The binder covers a patch of β-strands and neighbouring loops on a heterokaryon incompatibility domain-containing protein from an unclassified Pseudogymnoascus. The binder is a helical miniprotein of 67 residues. All structures and effects on binding described here come from computation rather than experiment.

Target sequence: MTSSAENYSDLCRAVRSGDNIEGLIQELSGETSINAIPDKERWSRVESTFRLERIYEEYRKEYVRSKEITNVVEAIIGPARFYLSDQVRLLVLQWGWTNLNELVPKNDCIVLIPVLMAGSVEVAVQERGSDRRTALTFTANSEFVIAGRCALWLAKGSKIVCVALCIGKNKE

Starting design: MTLKEIEKLLDGAKTSEEKVKIIEANYKVFADAEGEDKKYGKEIQDKFKDDMQKVFELFIKEAKEQQ

The two are predicted to dock like this:
């Protein structure tokens, strides 16, 4: 079965960061070593710092104002009234398979903003239980909207610290 | 399912893809483990790390070929 015309845009999409967000990420990477973030397995929450909280708050503001980001969210999880959750805001992704339903409901999505990276920046995205899959190259100048029904795969040696915004269709 | 039962299933699996599916199906047991069980869970995953890497490499290659 050939599906070469499909890019699986309902699973994930990259959106270029706004100039302010990109600048804040560059400031963080100039002052913070990824080695200062403790190693964990697959994924874990990251301790809050002033720099990381600034990036989260500025992205939250950009999300509220941006039609581009909202349109991408609608393309991933369908049109709806969207609600924000801050239960997962700062995380590190490491080698292995991560079920995104651990972070957001399967019919919701998560925005991942890579801010520090080591090792391979290739991330495989797969809709769980299917052969629908694609690859993303994580960069600090982009935001990645990914459906909660997906899993992420990271290569051996990979470590990616992200700011996250969880976006859902149901008010909790 | 216990970590010991998961390891037995993994030892019986014939392909890297099958082994990875077993780990995926039981991810919560690994994630929720504490203390000595956490260490044992890591040892199990380390035992099959090459299988996981092979599946990842195939996955990325196939995903890029679809682009």
């Amino acid at each position: 079965m050939t599906s070469s015309a499909e890019n699986y845009s309902d699973l994930c999409r990259a959106v270029r960061s706004g100039d302010n967000i990109e600048g804040l990420i560059q400031e963080l990477s100039g002052e913070t070593s990824i080695n200062a973030i403790p190693d964990k397995e697959r994924w874990s929450r990251v301790e809050s710092t002033f720099r990381l909280e600034r990036i989260y708050e500025e992205y939250r503001k950009e999300y509220v104002r941006s039609k581009e980001i909202t349109n991408v969210v609608e393309a991933i999880i369908g049109p709806a009234r969207f609600y924000l959750s801050d239960q997962v805001r700062l995380l590190v992704l490491q080698w292995g398979w991560t079920n995104l339903n651990e972070l957001v409901p399967k019919n919701d999505c998560i925005v991942l903003i890579p801010v520090l990276m080591a090792g391979s920046v290739e991330v495989a995205v797969q809709e769980r239980g299917s052969d629908r899959r694609t690859a993303l190259t994580f960069t600090a100048n982009s935001e990645f909207v990914i459906a909660g029904r997906c899993a992420l795969w990271l290569a051996k040696g990979s470590k990616i610290v992200c700011v996250a915004l969880c976006i859902g269709k149901n008010k909790e | 399912m216990t970590l010991k039962e998961i390891e037995k299933l993994l030892d019986g699996a014939k392909t890297s893809e099958e082994k990875v599916k077993i780990i995926e199906a039981n991810y919560k047991v690994f994630a929720d483990a504490e203390g000595e069980d956490k260490k044992y869970g890591k040892e199990i995953q380390d035992k099959f790390k090459d299988d996981m890497q092979k599946v990842f490499e195939l996955f990325i290659k196939e995903a890029k070929e679809q682009q």

Each candidate is made from, and compared with, the best design so far. Mutations are always in the binder.

The first candidate changes tyrosine 27 to serine in helix 2 and is predicted to be neutral. Neither it nor the starting design docks reliably, so no contacts can be assigned, and the starting design is kept.

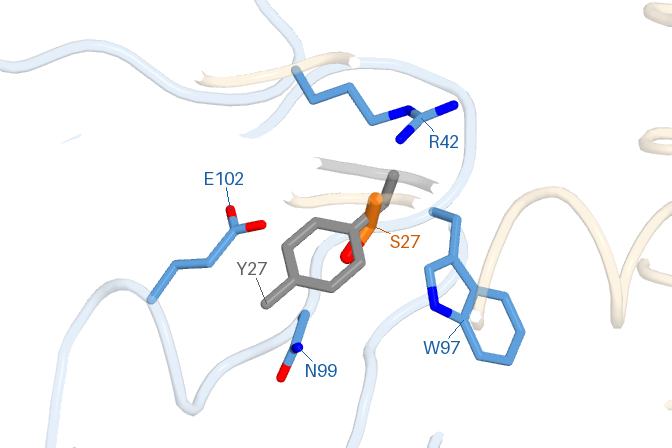
Tyrosine 27 to serine near target Arg42, Trp97, Asn99 and Glu102, with the old side chain gray, the new one orange and target residues blue. In every panel, a dashed line is a polar contact in that particular model; the text goes by what most predictions agree on, which may be fewer bonds.

Changing glutamate 62 to lysine in helix 4 leaves predicted affinity about the same. The charge is reversed, but the binder's placement stays uncertain and the mutation is dropped.

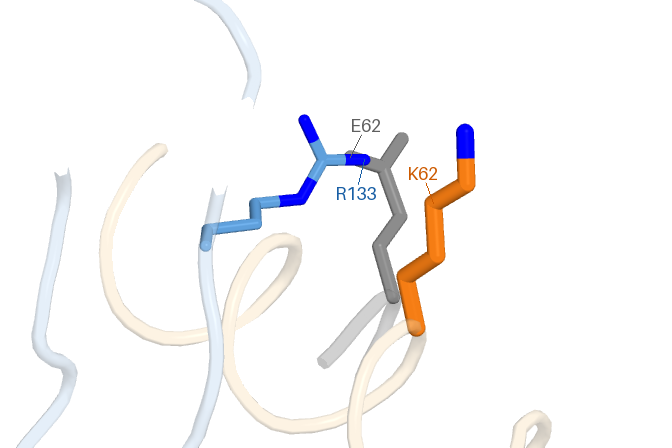
Glutamate 62 to lysine beside target Arg133.

Phenylalanine 59 to serine, also in helix 4, is inferior by the score. A large hydrophobic side chain is lost, but without a dependable pose the cause remains open.

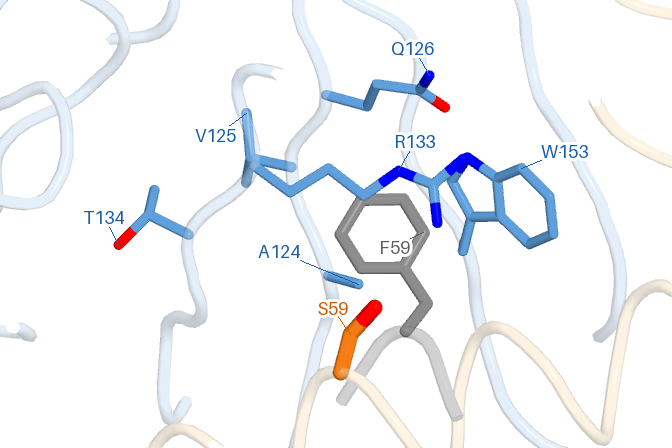
Phenylalanine 59 to serine with target Ala124, Gln126, Arg133 and Trp153.

With methionine 52 to phenylalanine in helix 4, predicted affinity increases greatly. A confident pose emerges, in which Phe52 rests against target Trp153. A rigid aromatic ring probably fits the flat indole better than flexible methionine does. This becomes the best design so far.

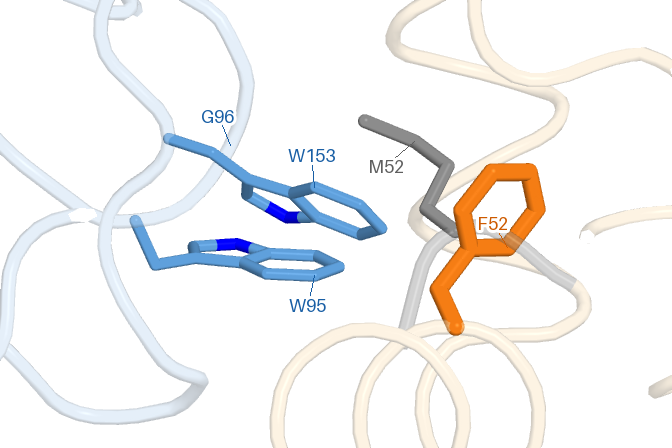
Methionine 52 to phenylalanine with target Trp95, Gly96 and Trp153.

Tyrosine 27 to serine, now combined with Phe52, is predicted to be strongly deleterious. The tyrosine lies against target Trp97 and Gln126 and hydrogen-bonds to Gln126 and Arg133, whereas serine keeps only the Trp97 contact. The binder shifts and finds some new contacts, but its Lys28, Ala31 and Asp32 lose others. A mutation that looks harmless without a defined pose can thus be costly once there is one.

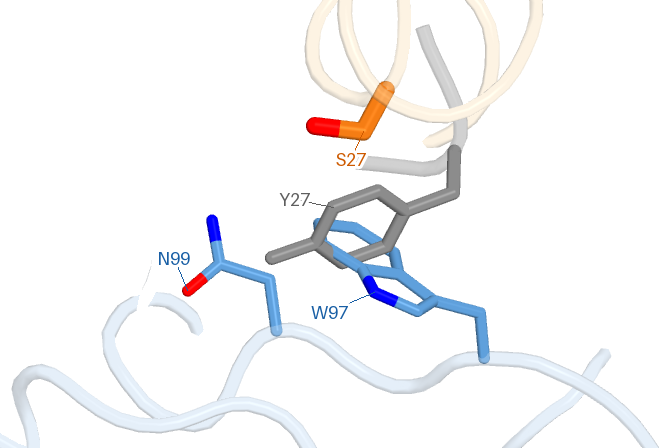
Tyrosine 27 to serine near target Trp97 and Asn99, with the old binder laid onto the new pose.

The next candidate pairs lysine 42 to asparagine in helix 3 with alanine 63 to glutamate in helix 4, and is predicted to be beneficial. Binder Asn42 trades contact with target Glu41 for hydrogen bonds to the target's Lys40 backbone and Arg42. Glu63 keeps alanine's contacts with target Thr134 and Ala135 and adds a salt bridge to Arg133. Binder Asp46 also pairs with target Arg42, although Lys38 loses its bridge to target Glu102 and Phe56 leaves target Ala124. Both mutations make the binder more negative near basic residues, which may explain the gain, but neither is tested alone. Both are carried forward.

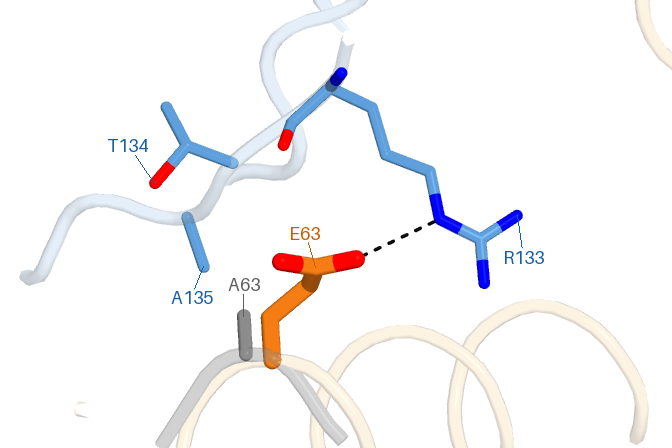
Alanine 63 to glutamate with target Arg133, Thr134 and Ala135.

Predicted affinity decreases with lysine 28 to histidine in helix 2. Lysine forms a salt bridge with target Asp131, while the shorter, mostly uncharged histidine only grazes that loop.

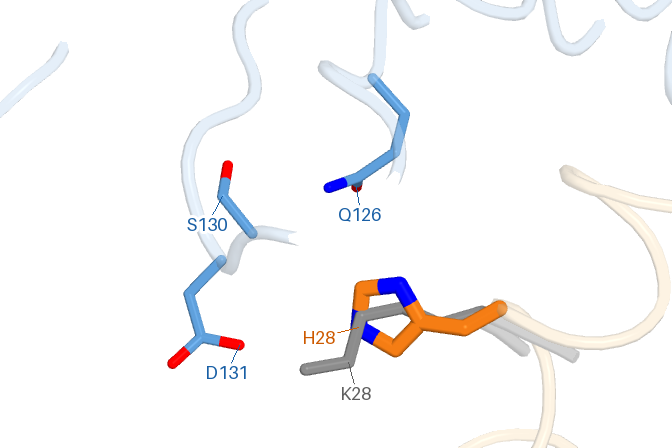
Lysine 28 to histidine with target Gln126, Ser130 and Asp131.

Glutamine 53 to aspartate with valine 55 to proline, both in helix 4, is far inferior by the score. Asp53 loses glutamine's contact with target Ala155 and its hydrogen bond to the Lys156 backbone. Pro55 gives up valine's contact with target Trp153 and may also distort the helix.

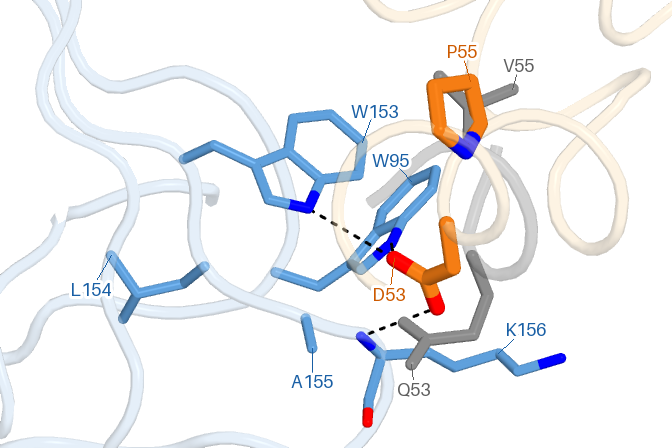
Glutamine 53 to aspartate and valine 55 to proline with target Trp153, Ala155 and Lys156.

Combining aspartate 32 to serine in helix 2 with lysine 64 to phenylalanine in helix 4 is predicted to be deleterious. Ser32 loses the hydrogen bonds to target Arg128 and Gly129. Phe64 sits against target Glu122 and Ala135, but its ring cannot reproduce lysine's salt bridge to Glu122 or hydrogen bond to Thr137. Either loss could be responsible.

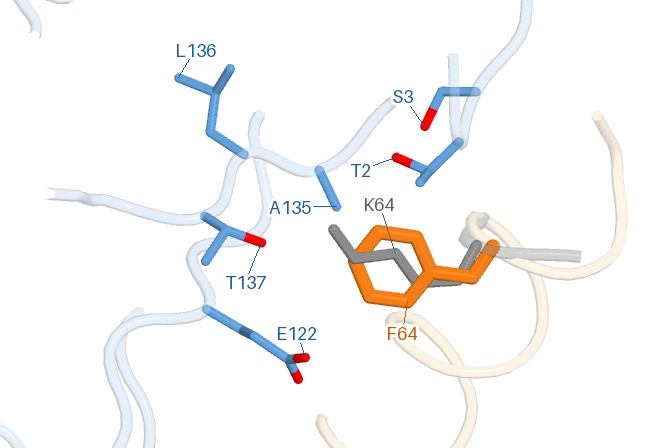
Lysine 64 to phenylalanine with target Glu122, Ala135 and Thr137.

Glutamate 24 to alanine in helix 2 is neutral in the prediction, consistent with neither side chain making lasting contact with the target. Glu24 is retained.

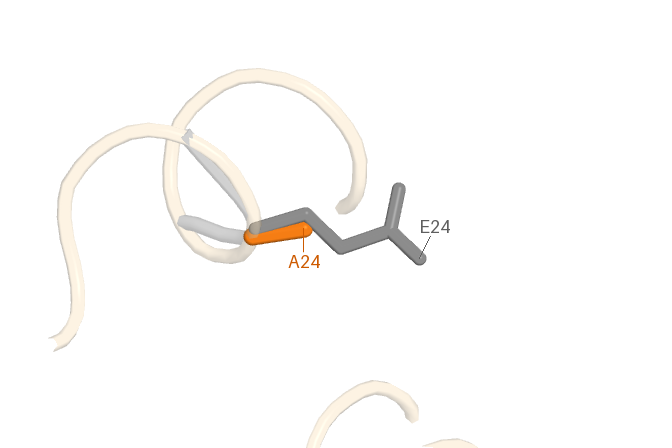
Glutamate 24 to alanine, with no target residue close enough to draw.

For alanine 31 to valine in helix 2 with phenylalanine 56 to valine in helix 4, predicted affinity decreases sharply. Val31 reaches beyond target Trp97 to Gln126 and Arg128. Val56 still touches target Trp153 and Ala155 but no longer Glu122 or Leu154. Losing the broad ring is a plausible cause, though crowding at position 31 may contribute.

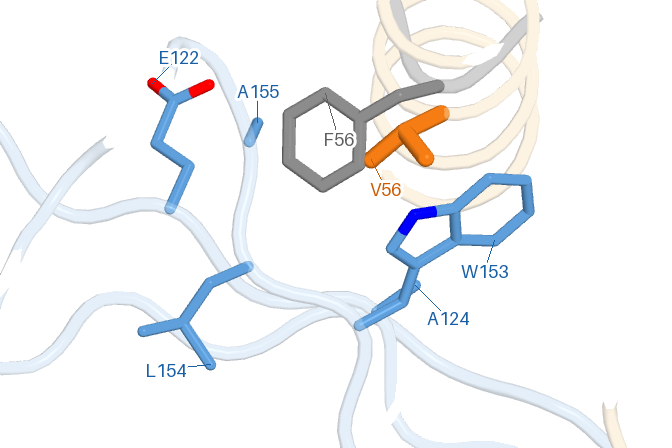
Phenylalanine 56 to valine with target Glu122, Trp153, Leu154 and Ala155.

A candidate carrying glutamate 43 to serine in helix 3 and glutamine 66 to glutamate in helix 4 is inferior by the score. Serine abandons the salt bridge to target Lys40. Position 66 only brushes the target's N-terminus in either form, so the lost bridge is the likelier explanation.

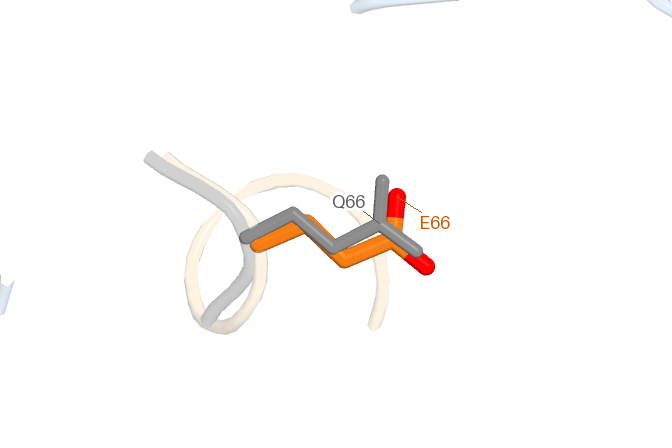
Glutamine 66 to glutamate, with no target residue close enough to draw.

Aspartate 46 to asparagine in helix 3, together with phenylalanine 52 to methionine, is predicted to be highly deleterious. The pair removes the charge facing target Arg42 and the ring against target Trp153, and the pose becomes unreliable. This fits the earlier effect of Phe52, leaving the share of Asp46 unknown.

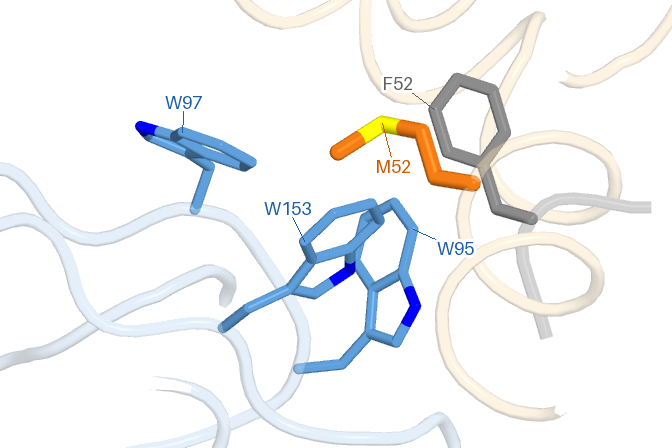
Phenylalanine 52 to methionine with target Trp95, Trp97 and Trp153.

Tyrosine 27 to phenylalanine plus aspartate 32 to glutamate causes a large decrease in predicted affinity. No trustworthy pose remains, although both mutations are conservative. Phenylalanine lacks the hydroxyl for hydrogen bonding to target Gln126 and Arg133, and glutamate may be too long to fit against target Gly129.

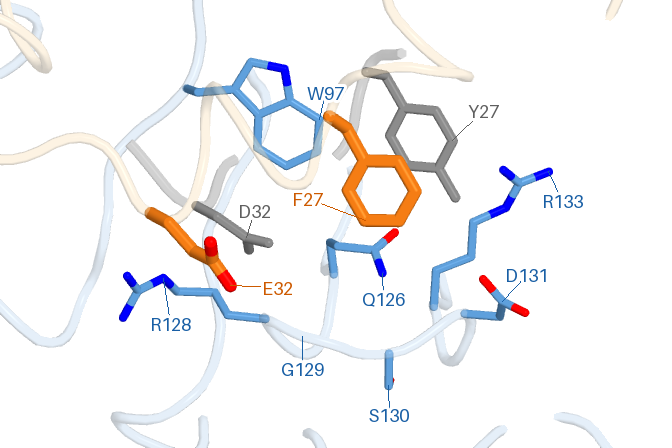
Tyrosine 27 to phenylalanine and aspartate 32 to glutamate, laid onto the earlier pose, with target Trp97, Gln126, Gly129 and Arg133.

Alanine 31 to methionine with asparagine 42 to tyrosine is predicted to be deleterious. Met31 extends from target Trp97 to Gln126, Arg128 and Ala151, while Tyr42 leans on target Arg42 without asparagine's hydrogen bonds. New polar contacts form elsewhere, but binder Tyr27 loses its hydrogen bond to target Arg133, and Asp32 loses those to target Arg128 and Gly129. The added bulk may displace these neighbours.

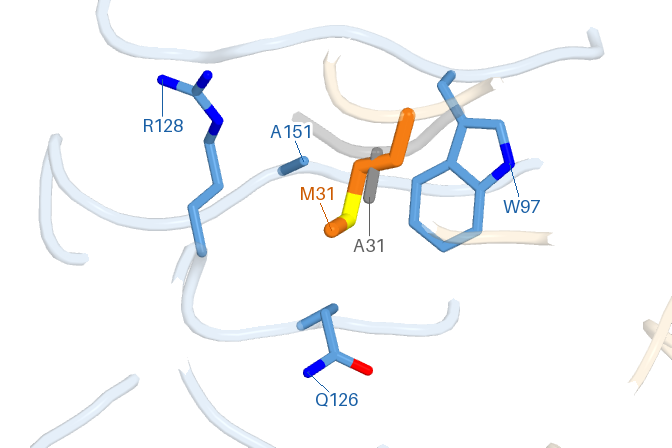
Alanine 31 to methionine with target Trp97, Gln126, Arg128 and Ala151.

By the score, aspartate 32 to glutamine with glutamine 53 to tyrosine is much inferior. Gln32 merely touches target Arg128, and Tyr53 stays against target Ala155 and Lys156. Both lose their hydrogen bonds to these loops, which simple contact apparently cannot replace.

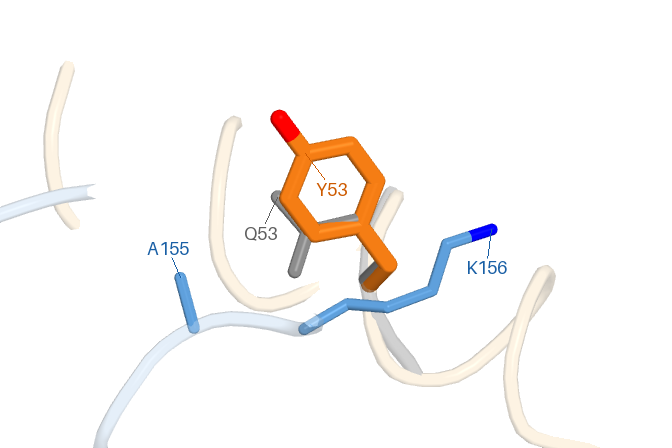
Glutamine 53 to tyrosine with target Ala155 and Lys156.

Predicted affinity decreases steeply with tyrosine 27 to valine and, in helix 4, lysine 49 to aspartate. The binder no longer docks with confidence. Valine offers neither tyrosine's ring nor its hydroxyl, and aspartate lacks the long chain that lysine lays against target Trp95 and Lys156.

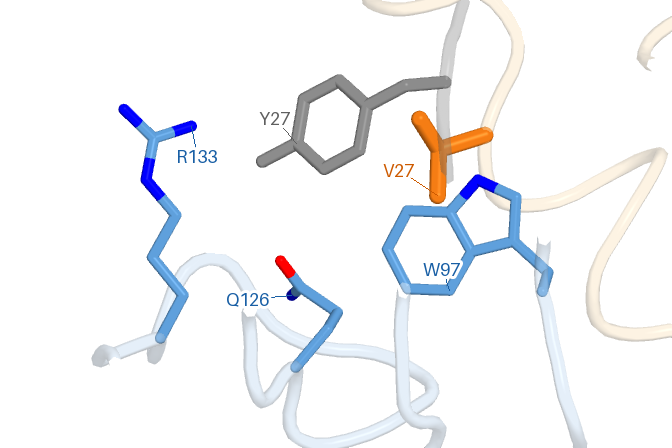
Tyrosine 27 to valine, laid onto the earlier pose, with target Trp97, Gln126 and Arg133.

The best design overall carries methionine 52 to phenylalanine, lysine 42 to asparagine and alanine 63 to glutamate. It is far superior to the starting design by the score, and its predicted interface is confident.

Final design: MTLKEIEKLLDGAKTSEEKVKIIEANYKVFADAEGEDKKYGNEIQDKFKDDFQKVFELFIKEEKEQQ

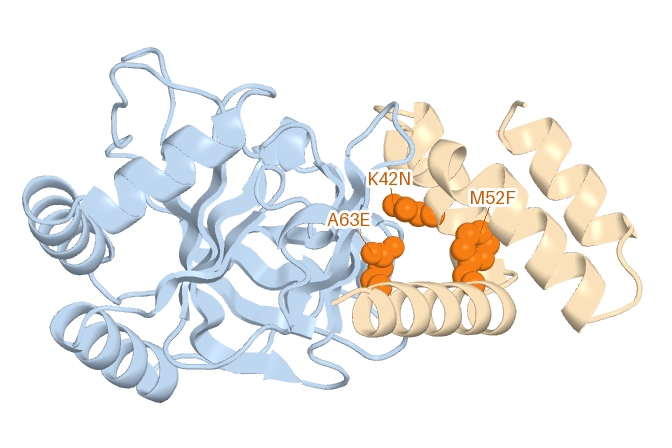
The final complex, with the target pale blue, the binder pale orange and side chains that differ from the start as orange spheres.

The predictions favor a binder that covers the target's exposed tryptophans. Phe52, supported by Val55, Phe56 and Phe59, surrounds target Trp153, while Tyr27 meets target Trp97 and hydrogen-bonds to Gln126 and Arg133. Single mutations in the docked design or leading to it best support an aromatic ring at 52, tyrosine at 27 and a positive side chain at 28, opposite target Asp131.

The remaining preferences rest on paired mutations and modelled contacts. They point to acidic side chains at binder positions 43, 46 and 63, facing target Lys40, Arg42 and Arg133, and to lysine at 64, facing target Glu122. Binder Asp32, Asn42 and Gln53 supply hydrogen bonds to the backbone of target loops, and position 31 seems best left small. The predictions disfavor shrinking the aromatic residues, placing proline in helix 4, and exchanging salt bridges or hydrogen bonds for bulk.